Improving an antibody against a bacterial methyltransferase, one round at a time

The surface this antibody covers is built from helices and a loop that runs between them. Acidic side chains are scattered across it, a tyrosine offers an aromatic face, and the loop exposes backbone groups that can form hydrogen bonds. The target is protein-glutamate O-methyltransferase from Bacteria, and the sequence shown may be one domain of it. The binder is an antibody Fv, with a heavy chain (VH) and a light chain (VL), each numbered sequentially from its first residue.

Target: MISAVRMFSNNFTSAQNQQRQDMINQRYNEIYSHELAHQRAGGSLAGGIVIERDANGIPVGGHVPIKMPALDKNNPDKTIKDANTVISSAMAPSDPSDQDYKVANQARSIKSQAEAYKNTHPEVGQKLDVRG

Starting binder: VH: EVQLQESGPSLVKPSQTLSLTCSVTGDSDTSRRWSWIRKFPGNKLEYMGYITYSGWTQYHPSLKSRISITRDTSKNQYYLQLNSVTTEDTATYYCASKKLAVWGAGTTVTVSS VL: DIVLTQSPATLSVTPGDSVSLSCRASQSIVNNLHWYQQKSHESPRLLIKYAKRLVSGIPSRFSGSGSGTDFTLSINSVETEDFGMYFCQQGFQAPVTFGGGTKLEIK

Computed backbone of the complex, before any changes:
């Protein structure tokens, strides 16, 4: 009788541990799914996925570092291309966060600066065509 | 509790602008996002885009040149405009919550001469 | 765009049968796959979110499984109200996309 009670308690404890692990895995996969979308769209500008955990080890969030370009007056086309990559990375998940919008808007501002620079300095892209 | 209702014309001529309204009643949550989805003849579903309470939008890339989603938060209404329609835009149009858990009843729009 | 391929296109069954509907993604979407039912003249109804989470109020005869690229919706002992269209939807990557649907019909 005592052995049966201990066996039942052990089986119950194993079931509770499995249910808790399944919940942790579910949360991890939901967070990972979101961050993986950022990372894949960010290509070489994206860093590794970071999973944020609470004191109990439960996943509570995540992020992917992204390299924000700066205006390069000698190569504004590269600035535009890199800004488009950052925009695509930030907006890649189907449900972007507030921070993702802020990152995308920063990149859009940089893109606009590079486009304006090209429009006032058209020779940057035309010099090779003149010679050909 | 949250209820969505689409309204607008059922017939639009090619080259015109399709304009639809989504009216939201029940609980109003400033963190909510509202989506537009359409279902073509033949049962193909297409996610068109969404708007947030703050006015941020994201559109399907194939529609980006001719779609606009706007809102009037004082009326709790969300609007879809689709410019330069063709017969390929004939569909049933739905508005839905961001997670697509609550859908409106849908409104069928035919694009025909 | 992530393509979701549903099979079969049509399932003809008798009430009481148990069935499985397949959805396959063109690339891994982890577990970010959701299932909807749409009956004639009704709006889509969310059944399962994140591959296997049953939505509150949905009968327990519905269940979901899979991860990565291969997903299954199962209905244990089909009831007469279950006939209609079933769609899968991925929420991993914009744009959100849907499968072509499976029609569940009475034999």
């Amino acid at each position: 009788m005592i052995s049966a009670v201990r066996m039942f308690s052990n089986n119950f404890t194993s079931a509770q541990n499995q249910q808790r692990q399944d919940m942790i895995n579910q949360r991890y996969n939901e967070i990972y799914s979101h961050e993986l979308a950022h990372q894949r769209a960010g290509g070489s500008l994206a860093g590794g996925i970071v999973i944020e955990r609470d004191a109990n080890g439960i996943p509570v969030g995540g992020h992917v570092p992204i390299k924000m370009p700066a205006l390069d007056k000698n190569n504004p086309d590269k600035t535009i291309k890199d800004a488009n990559t950052v925009i695509s990375s930030a907006m890649a998940p189907s449900d972007p966060s507030d921070q993702d919008y802020k990152v995308a808007n920063q990149a859009r501002s940089i893109k606009s600066q590079a486009e304006a620079y090209k429009n006032t300095h058209p020779e940057v892209g035309q010099k090779l065509d003149v010679r050909g | 509790e949250v209820q969505l209702q689409e309204s607008g014309p059922s017939l639009v001529k090619p080259s015109q602008t399709l304009s639809l309204t989504c009216s939201v009643t029940g609980d109003s949550d400033t963190s909510r996002r509202w989506s537009w989805i359409r279902k073509f003849p033949g049962n193909k579903l297409e996610y068109m885009g969404y708007i947030t309470y703050s006015g941020w939008t994201q559109y399907h890339p194939s529609l980006k040149s001719r779609i606009s989603i706007t809102r009037d938060t004082s009326k709790n209404q969300y609007y879809l405009q689709l410019n330069s329609v063709t017969t390929e835009d004939t569909a049933t149009y739905y508005c839905a919550s961001k997670k697509l858990a609550v859908w409106g009843a849908g409104t069928t729009v035919t694009v025909s001469s | 765009d992530i393509v979701l391929t549903q099979s079969p296109a049509t399932l003809s069954v008798t009430p009481g049968d148990s069935v499985s509907l397949s959805c396959r993604a063109s690339q891994s979407i982890v577990n970010n796959l959701h299932w909807y039912q749409q009956k004639s003249h009704e709006s889509p109804r969310l059944l399962i979110k994140y591959a296997k989470r049953l939505v509150s109020g949905i009968p327990s005869r519905f269940s979901g499984s899979g991860s990565g690229t291969d997903f299954t919706l199962s209905i244990n002992s089909v009831e007469t109200e279950d006939f209609g269209m079933y769609f899968c939807q991925q929420g991993f990557q914009a744009p959100v996309t849907f499968g072509g649907g499976t029609k569940l019909e009475i034999k």

Structures and outcomes alike are computed: a model predicts each complex, and its confidence in the interface stands in for the effect of each change. Nothing here is measured, so whether any of these designs really binds is unknown.

In the starting model, VH reaches the loop around target D95 and P96 and the helix carrying D98 and Y101. VL sits mostly over the helix running from Q26 to A37. Each round below tries replacements on the best design so far.

The first round makes VL N32→L + Q93→R. N32, in CDR-L1, hydrogen-bonds to target S33; Q93, in CDR-L3, only grazes A92. The interaction made by the N32→L + Q93→R variant is predicted to lose a great deal of strength against the best design so far, which stays unchanged. Neither new side chain is placed with confidence, so there are no new contacts to interpret. Leucine cannot replace asparagine's side-chain hydrogen bond, which may be part of the cost.

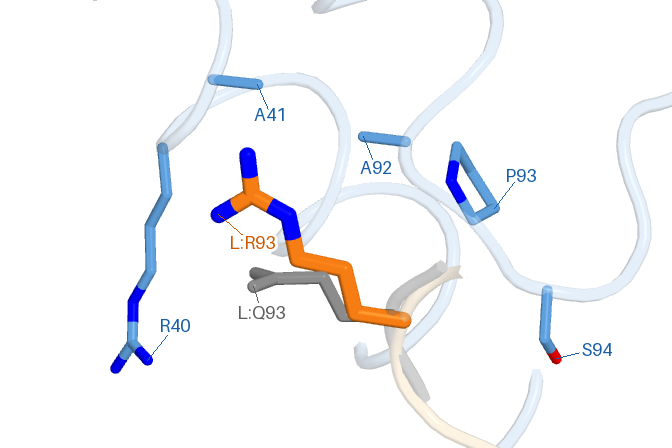
VL Q93→R near target R40, A41, A92, P93 and S94, with the old side chain in gray, the new one in orange and the target's residues in blue. These views use one predicted model apiece and draw its polar contacts as dashes; the description keeps to bonds found in a majority of the models.

The next round turns to CDR-H2 with VH S54→K + T57→L. Neither old residue holds a stable contact with the target. Where S54→K + T57→L is made, this binder's predicted affinity climbs, and both replacements are carried forward. K54 now lies against target D98 and forms a salt bridge with it, while L57 makes only slight contact with Y101. Opposite charges meeting at D98 are a likely reason, though the pair was tried together.

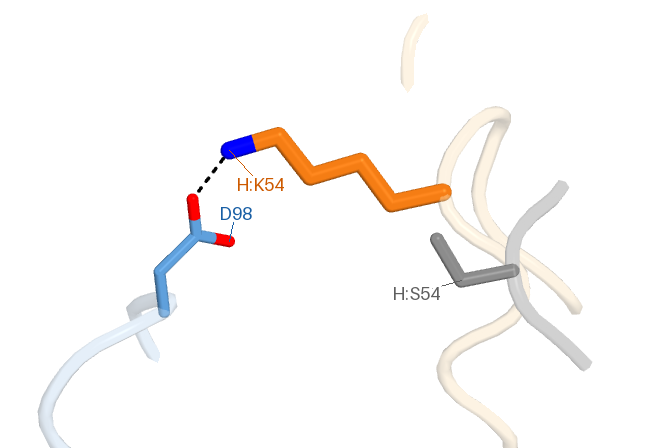
VH S54→K beside target D98.

VH W56→F comes next, also in CDR-H2. W56 hydrogen-bonds to target D98 and rests against Y101. The W56→F variant has been scored against the best design so far, and its predicted binding is judged worse; W56 stays. F56 still touches D98 and Y101, but phenylalanine has no polar group with which to keep the hydrogen bond. That loss probably matters, although R33 also gives up contacts with D95 and P96.

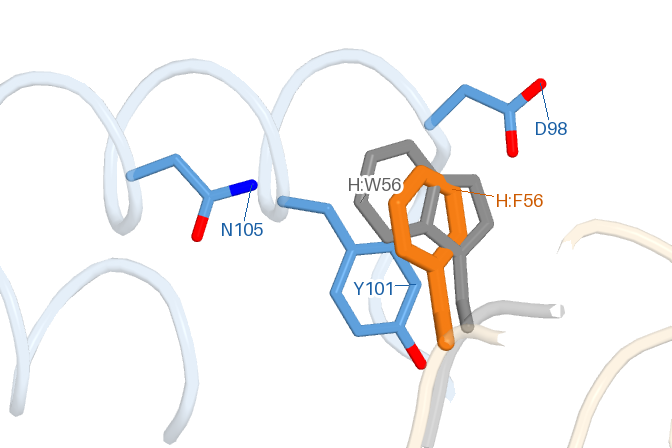
VH W56→F near target D98, Y101 and N105.

In CDR-L3, the round is VL F92→A. F92 spreads over target S33, L36, A37 and R40. With F92→A in place, the binder appears to match the best design so far in the prediction, so F92 is kept. A92 makes only passing contacts, while VL V30 gains contact with N29 and Y32, and VH Q58 with M91. Those shifts may offset the lost ring, but the contacts do not settle why so large a trim costs so little.

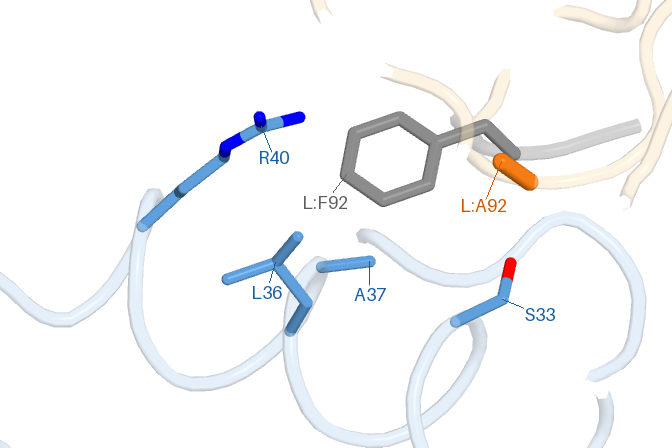
VL F92→A near target S33, L36, A37 and R40.

Two heavy-chain positions change together in VH R33→Y + Y50→D. R33, in CDR-H1, hydrogen-bonds to the backbone of target D95 and P96; Y50, in CDR-H2, hydrogen-bonds to Y101 and lies against it. The interaction made by the R33→Y + Y50→D variant is predicted to lose strength against the best design so far, and neither replacement is kept. Y33 finds the backbone of S97 and D98 instead, and D50 still hydrogen-bonds to Y101. Removing a positive charge and adding a negative one near acidic D95 and D98 is a plausible cause, but the two effects cannot be separated.

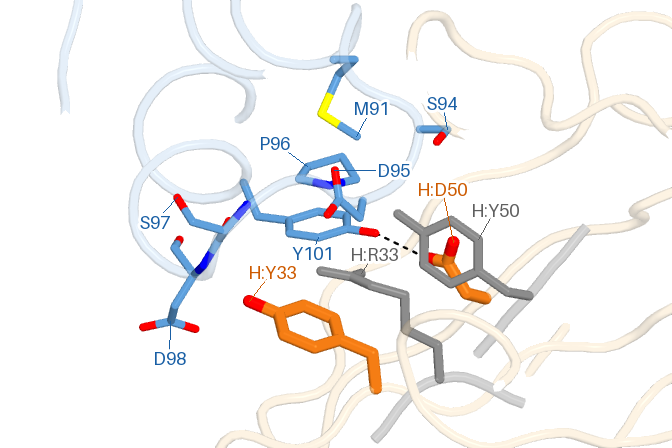
VH R33→Y and Y50→D near target M91, S94, D95, P96, S97, D98 and Y101.

VH Q58→R follows in CDR-H2. The side chain of Q58 hydrogen-bonds to the backbone of target M91. Where Q58→R is made, this binder's predicted affinity climbs, and R58 joins the best design so far. R58 holds the M91 backbone, adds a hydrogen bond to that of P93, and lies against M91. Arginine's longer side chain, with more hydrogen-bonding groups, likely helps, even though R33 loses some of its loop contacts.

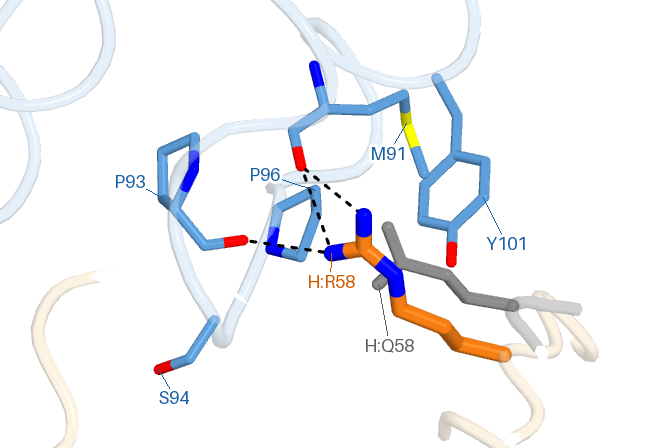
VH Q58→R near target M91, P93, S94, P96 and Y101.

One replacement on each chain comes next: VH Y53→H + VL R53→T. VH Y53, in CDR-H2, hydrogen-bonds to target D98; VL R53, in CDR-L2, lies against Q26. The Y53→H + R53→T variant has been scored against the best design so far, and its predicted binding is judged equivalent, so neither is adopted. VH H53 has no stable contact, while VL T53 touches Q26 and hydrogen-bonds to it. A loss on one chain may be balanced by a gain on the other, but this pairing cannot show that.

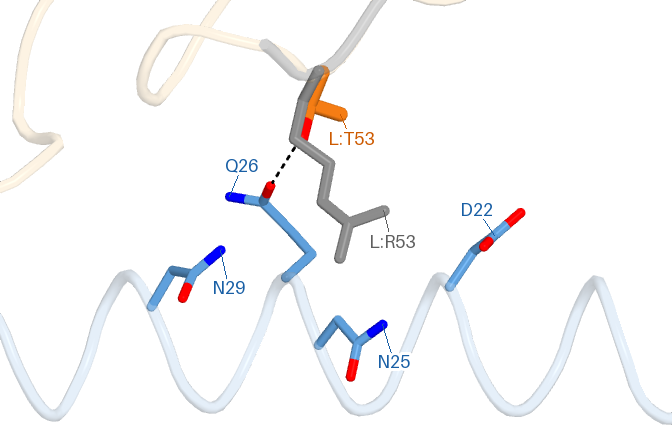
VL R53→T near target D22, N25, Q26 and N29.

The light chain then takes Y50→R + V96→T. Y50, in CDR-L2, rests on target E30; V96, in CDR-L3, just grazes S94. With Y50→R + V96→T in place, the binder appears to underperform the best design so far in the prediction, and both old residues stay. R50 forms a salt bridge with E30, and T96 changes little. N32 loses its hydrogen bond to S33, which may contribute, but the new salt bridge leaves the result largely unexplained.

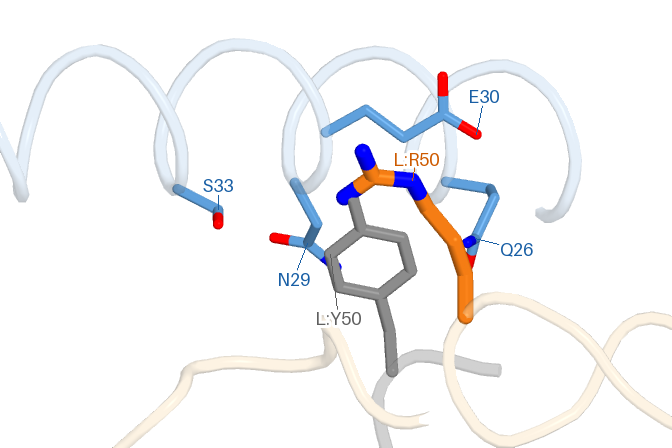
VL Y50→R near target Q26, N29, E30 and S33.

Next is VH Y50→R + VL V96→E. VH Y50 hydrogen-bonds to target Y101, and VL V96 still only grazes S94. The interaction made by the Y50→R + V96→E variant is predicted to lose a great deal of strength against the best design so far, which remains as it was. R50 keeps the bond to Y101 and adds a salt bridge with D95, while E96 lies against S94. These contacts look favorable, so they do not explain the drop.

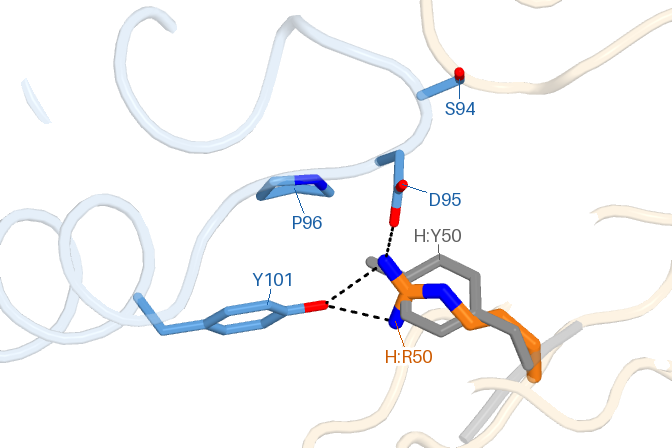
VH Y50→R near target S94, D95, P96 and Y101.

VH T30→K + R58→K revisits position 58 and adds a change in CDR-H1. T30 has no stable target contact; R58 holds the backbone of target M91 and P93. Where T30→K + R58→K is made, this binder's predicted affinity slips, and neither lysine is kept. K30 finds no partner either, and K58 keeps only the M91 bond. Lysine carries the same charge as arginine but fewer hydrogen-bonding groups, a likely part of the cost.

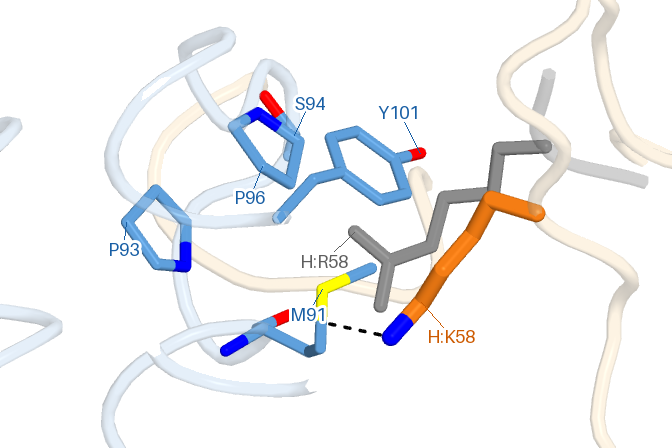
VH R58→K near target M91, P93, S94, P96 and Y101.

VH K54→R + VL R53→H again touches both chains. VH K54 pairs with target D98, and VL R53 lies against Q26. The K54→R + R53→H variant has been scored against the best design so far, and its predicted binding is judged better; both replacements are carried forward. R54 repeats lysine's contacts with D98, whereas H53 touches N25 and Q26 and hydrogen-bonds to N29. The histidine's broader contact may account for the gain, but neither replacement was tested alone.

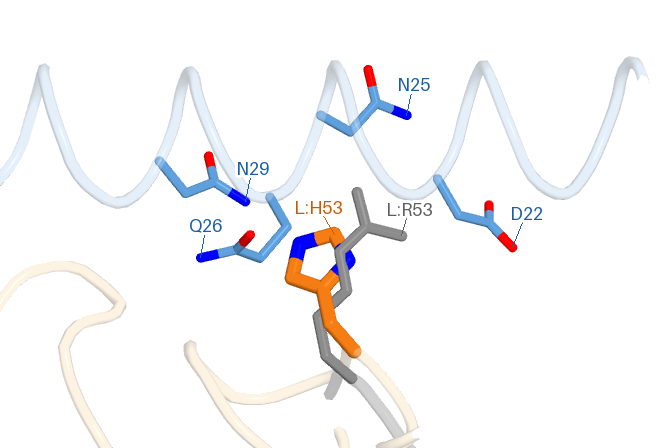
VL R53→H near target D22, N25, Q26 and N29.

VH R58→T is tried by itself. R58 still hydrogen-bonds to the backbone of target M91 and P93. With R58→T in place, the binder appears to underperform the best design so far by a wide margin in the prediction, and R58 stays. T58 hydrogen-bonds to Y101 instead. Threonine is probably too short to replace arginine's reach to the loop backbone.

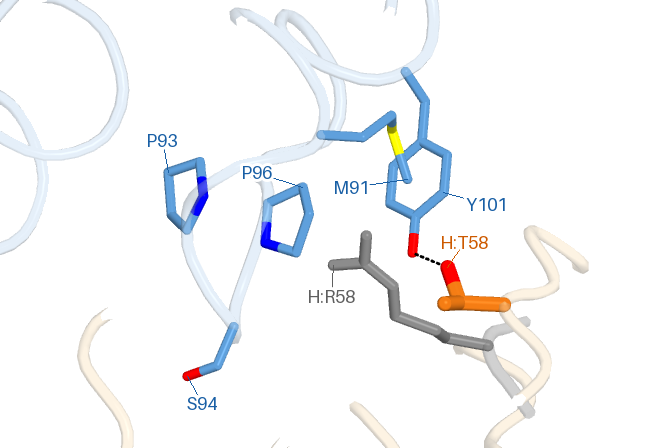
VH R58→T near target M91, P93, S94, P96 and Y101.

VH R58→Q + VL N31→I restores the starting residue at position 58 and changes CDR-L1. R58 has its usual backbone bonds, and N31 touches target N29 and hydrogen-bonds to it. The interaction made by the R58→Q + N31→I variant is predicted to lose a great deal of strength against the best design so far, so neither is kept. Q58 now makes only light contacts, and I31 touches N29 without the hydrogen bond. Both changes give up polar contacts, so the blame may be shared.

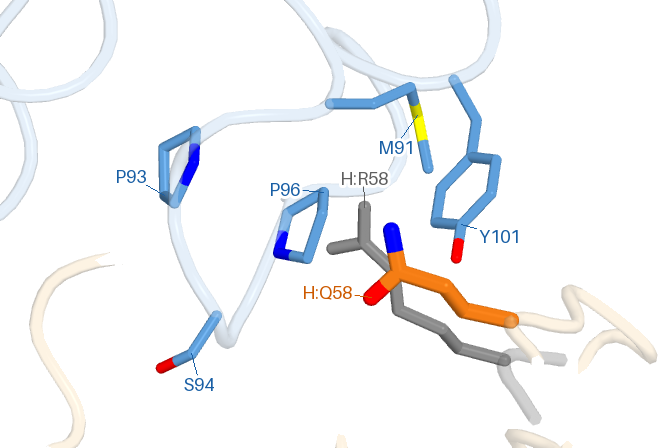
VH R58→Q near target M91, P93, S94, P96 and Y101.

VH R58→V + VL F92→L follows. R58 grips the loop backbone, and F92 covers target S33, L36, A37 and R40. Where R58→V + F92→L is made, this binder's predicted affinity slips sharply, and both originals stay. V58 brushes M91 and Y101; L92 touches only S33, with a backbone bond to S94. Valine cannot make side-chain hydrogen bonds, a likely factor, though L92's share is unknown.

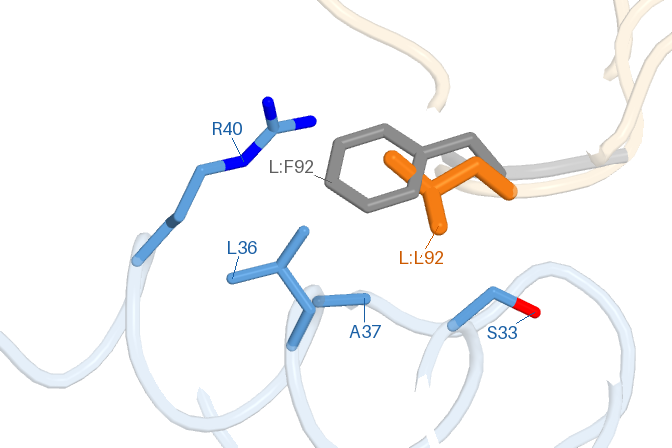
VL F92→L near target S33, L36, A37 and R40.

VH R58→G + VL A94→T removes the side chain at 58 altogether. R58 has the same backbone bonds as before; A94, in CDR-L3, pairs backbone to backbone with target A92. The R58→G + A94→T variant has been scored against the best design so far, and its predicted binding is judged far worse, so neither is adopted. T94 keeps its backbone bond and gains contact with A92, while G58 scarcely meets Y101. The missing arginine side chain is the clearer loss.

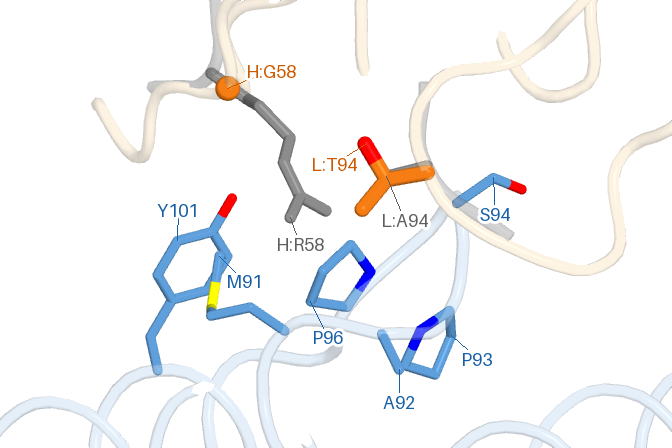
VH R58→G and VL A94→T near target M91, A92, P93, S94, P96 and Y101.

VH Y50→T stands alone in its round. Y50 hydrogen-bonds to target Y101 and lies against its ring. With Y50→T in place, the binder appears to underperform the best design so far by a wide margin in the prediction, and Y50 stays. T50 has no stable contact. R33 gains salt bridges with D95 and D98, but these evidently do not compensate in the model for the lost aromatic contact and hydrogen bond.

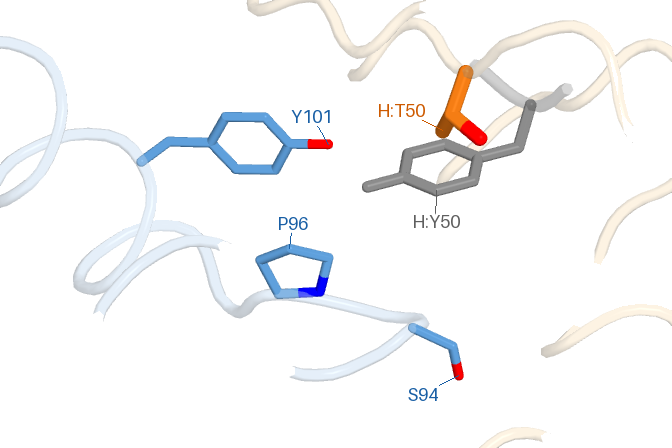
VH Y50→T near target S94, P96 and Y101.

VH R54→H + VL Y50→D changes one residue on each chain. VH R54 forms a salt bridge with target D98, and VL Y50 rests on N29 and E30. The interaction made by the R54→H + Y50→D variant is predicted to lose a great deal of strength against the best design so far, and neither is kept. H54 retains a hydrogen bond to D98 but no salt bridge, while D50 sits close to E30. Two negative charges side by side probably hurt, though H54 may also contribute.

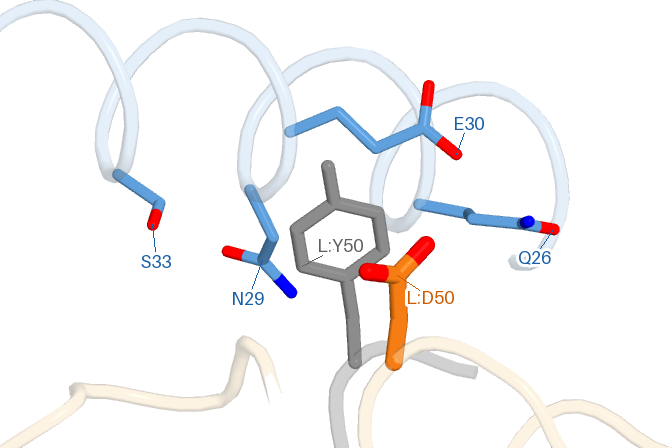
VL Y50→D near target Q26, N29, E30 and S33.

The best design overall is the one reached with VH K54→R + VL R53→H. Compared with the start, it carries VH S54→R, T57→L and Q58→R, and VL R53→H. It is predicted to bind far better than the starting design, with a confidently modelled interface.

Best binder: VH: EVQLQESGPSLVKPSQTLSLTCSVTGDSDTSRRWSWIRKFPGNKLEYMGYITYRGWLRYHPSLKSRISITRDTSKNQYYLQLNSVTTEDTATYYCASKKLAVWGAGTTVTVSS VL: DIVLTQSPATLSVTPGDSVSLSCRASQSIVNNLHWYQQKSHESPRLLIKYAKHLVSGIPSRFSGSGSGTDFTLSINSVETEDFGMYFCQQGFQAPVTFGGGTKLEIK

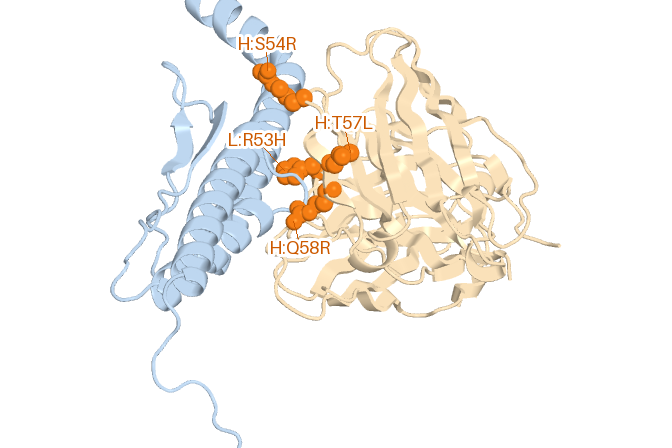
The whole complex, with the target in pale blue, the binder in pale orange and the side chains that differ from the start as orange spheres.

What does this target want from a binder? The predictions favor a long side chain rich in hydrogen-bonding groups at VH 58, where arginine reaches the backbone of target M91 and P93. Arginine beat glutamine and threonine in direct comparisons, and lysine, valine and glycine fared worse in paired rounds. At VH 50 they favor tyrosine against target Y101: threonine alone was far worse, and aspartate and arginine failed in company. At VH 56, tryptophan is preferred to phenylalanine, consistent with a need for both an aromatic ring and a polar group near D98 and Y101. At VH 54, a positive charge facing D98 appears in both improving pairs, though it was never isolated.

On the light chain, the evidence is softer. Histidine at VL 53 suits the polar patch of N25, Q26 and N29, but arrived with another change. Tyrosine at VL 50 is the safer choice beside E30, since both charged replacements failed in pairs, and asparagine at VL 31 and 32 offers hydrogen bonds worth keeping. VL 92 tolerates alanine in the prediction, so its large contact area should not be mistaken for a strict requirement. Above all, the predictions advise against short or purely greasy side chains at VH 58, against giving up the tyrosine at VH 50, and, more tentatively, against adding negative charge near the target's acidic residues.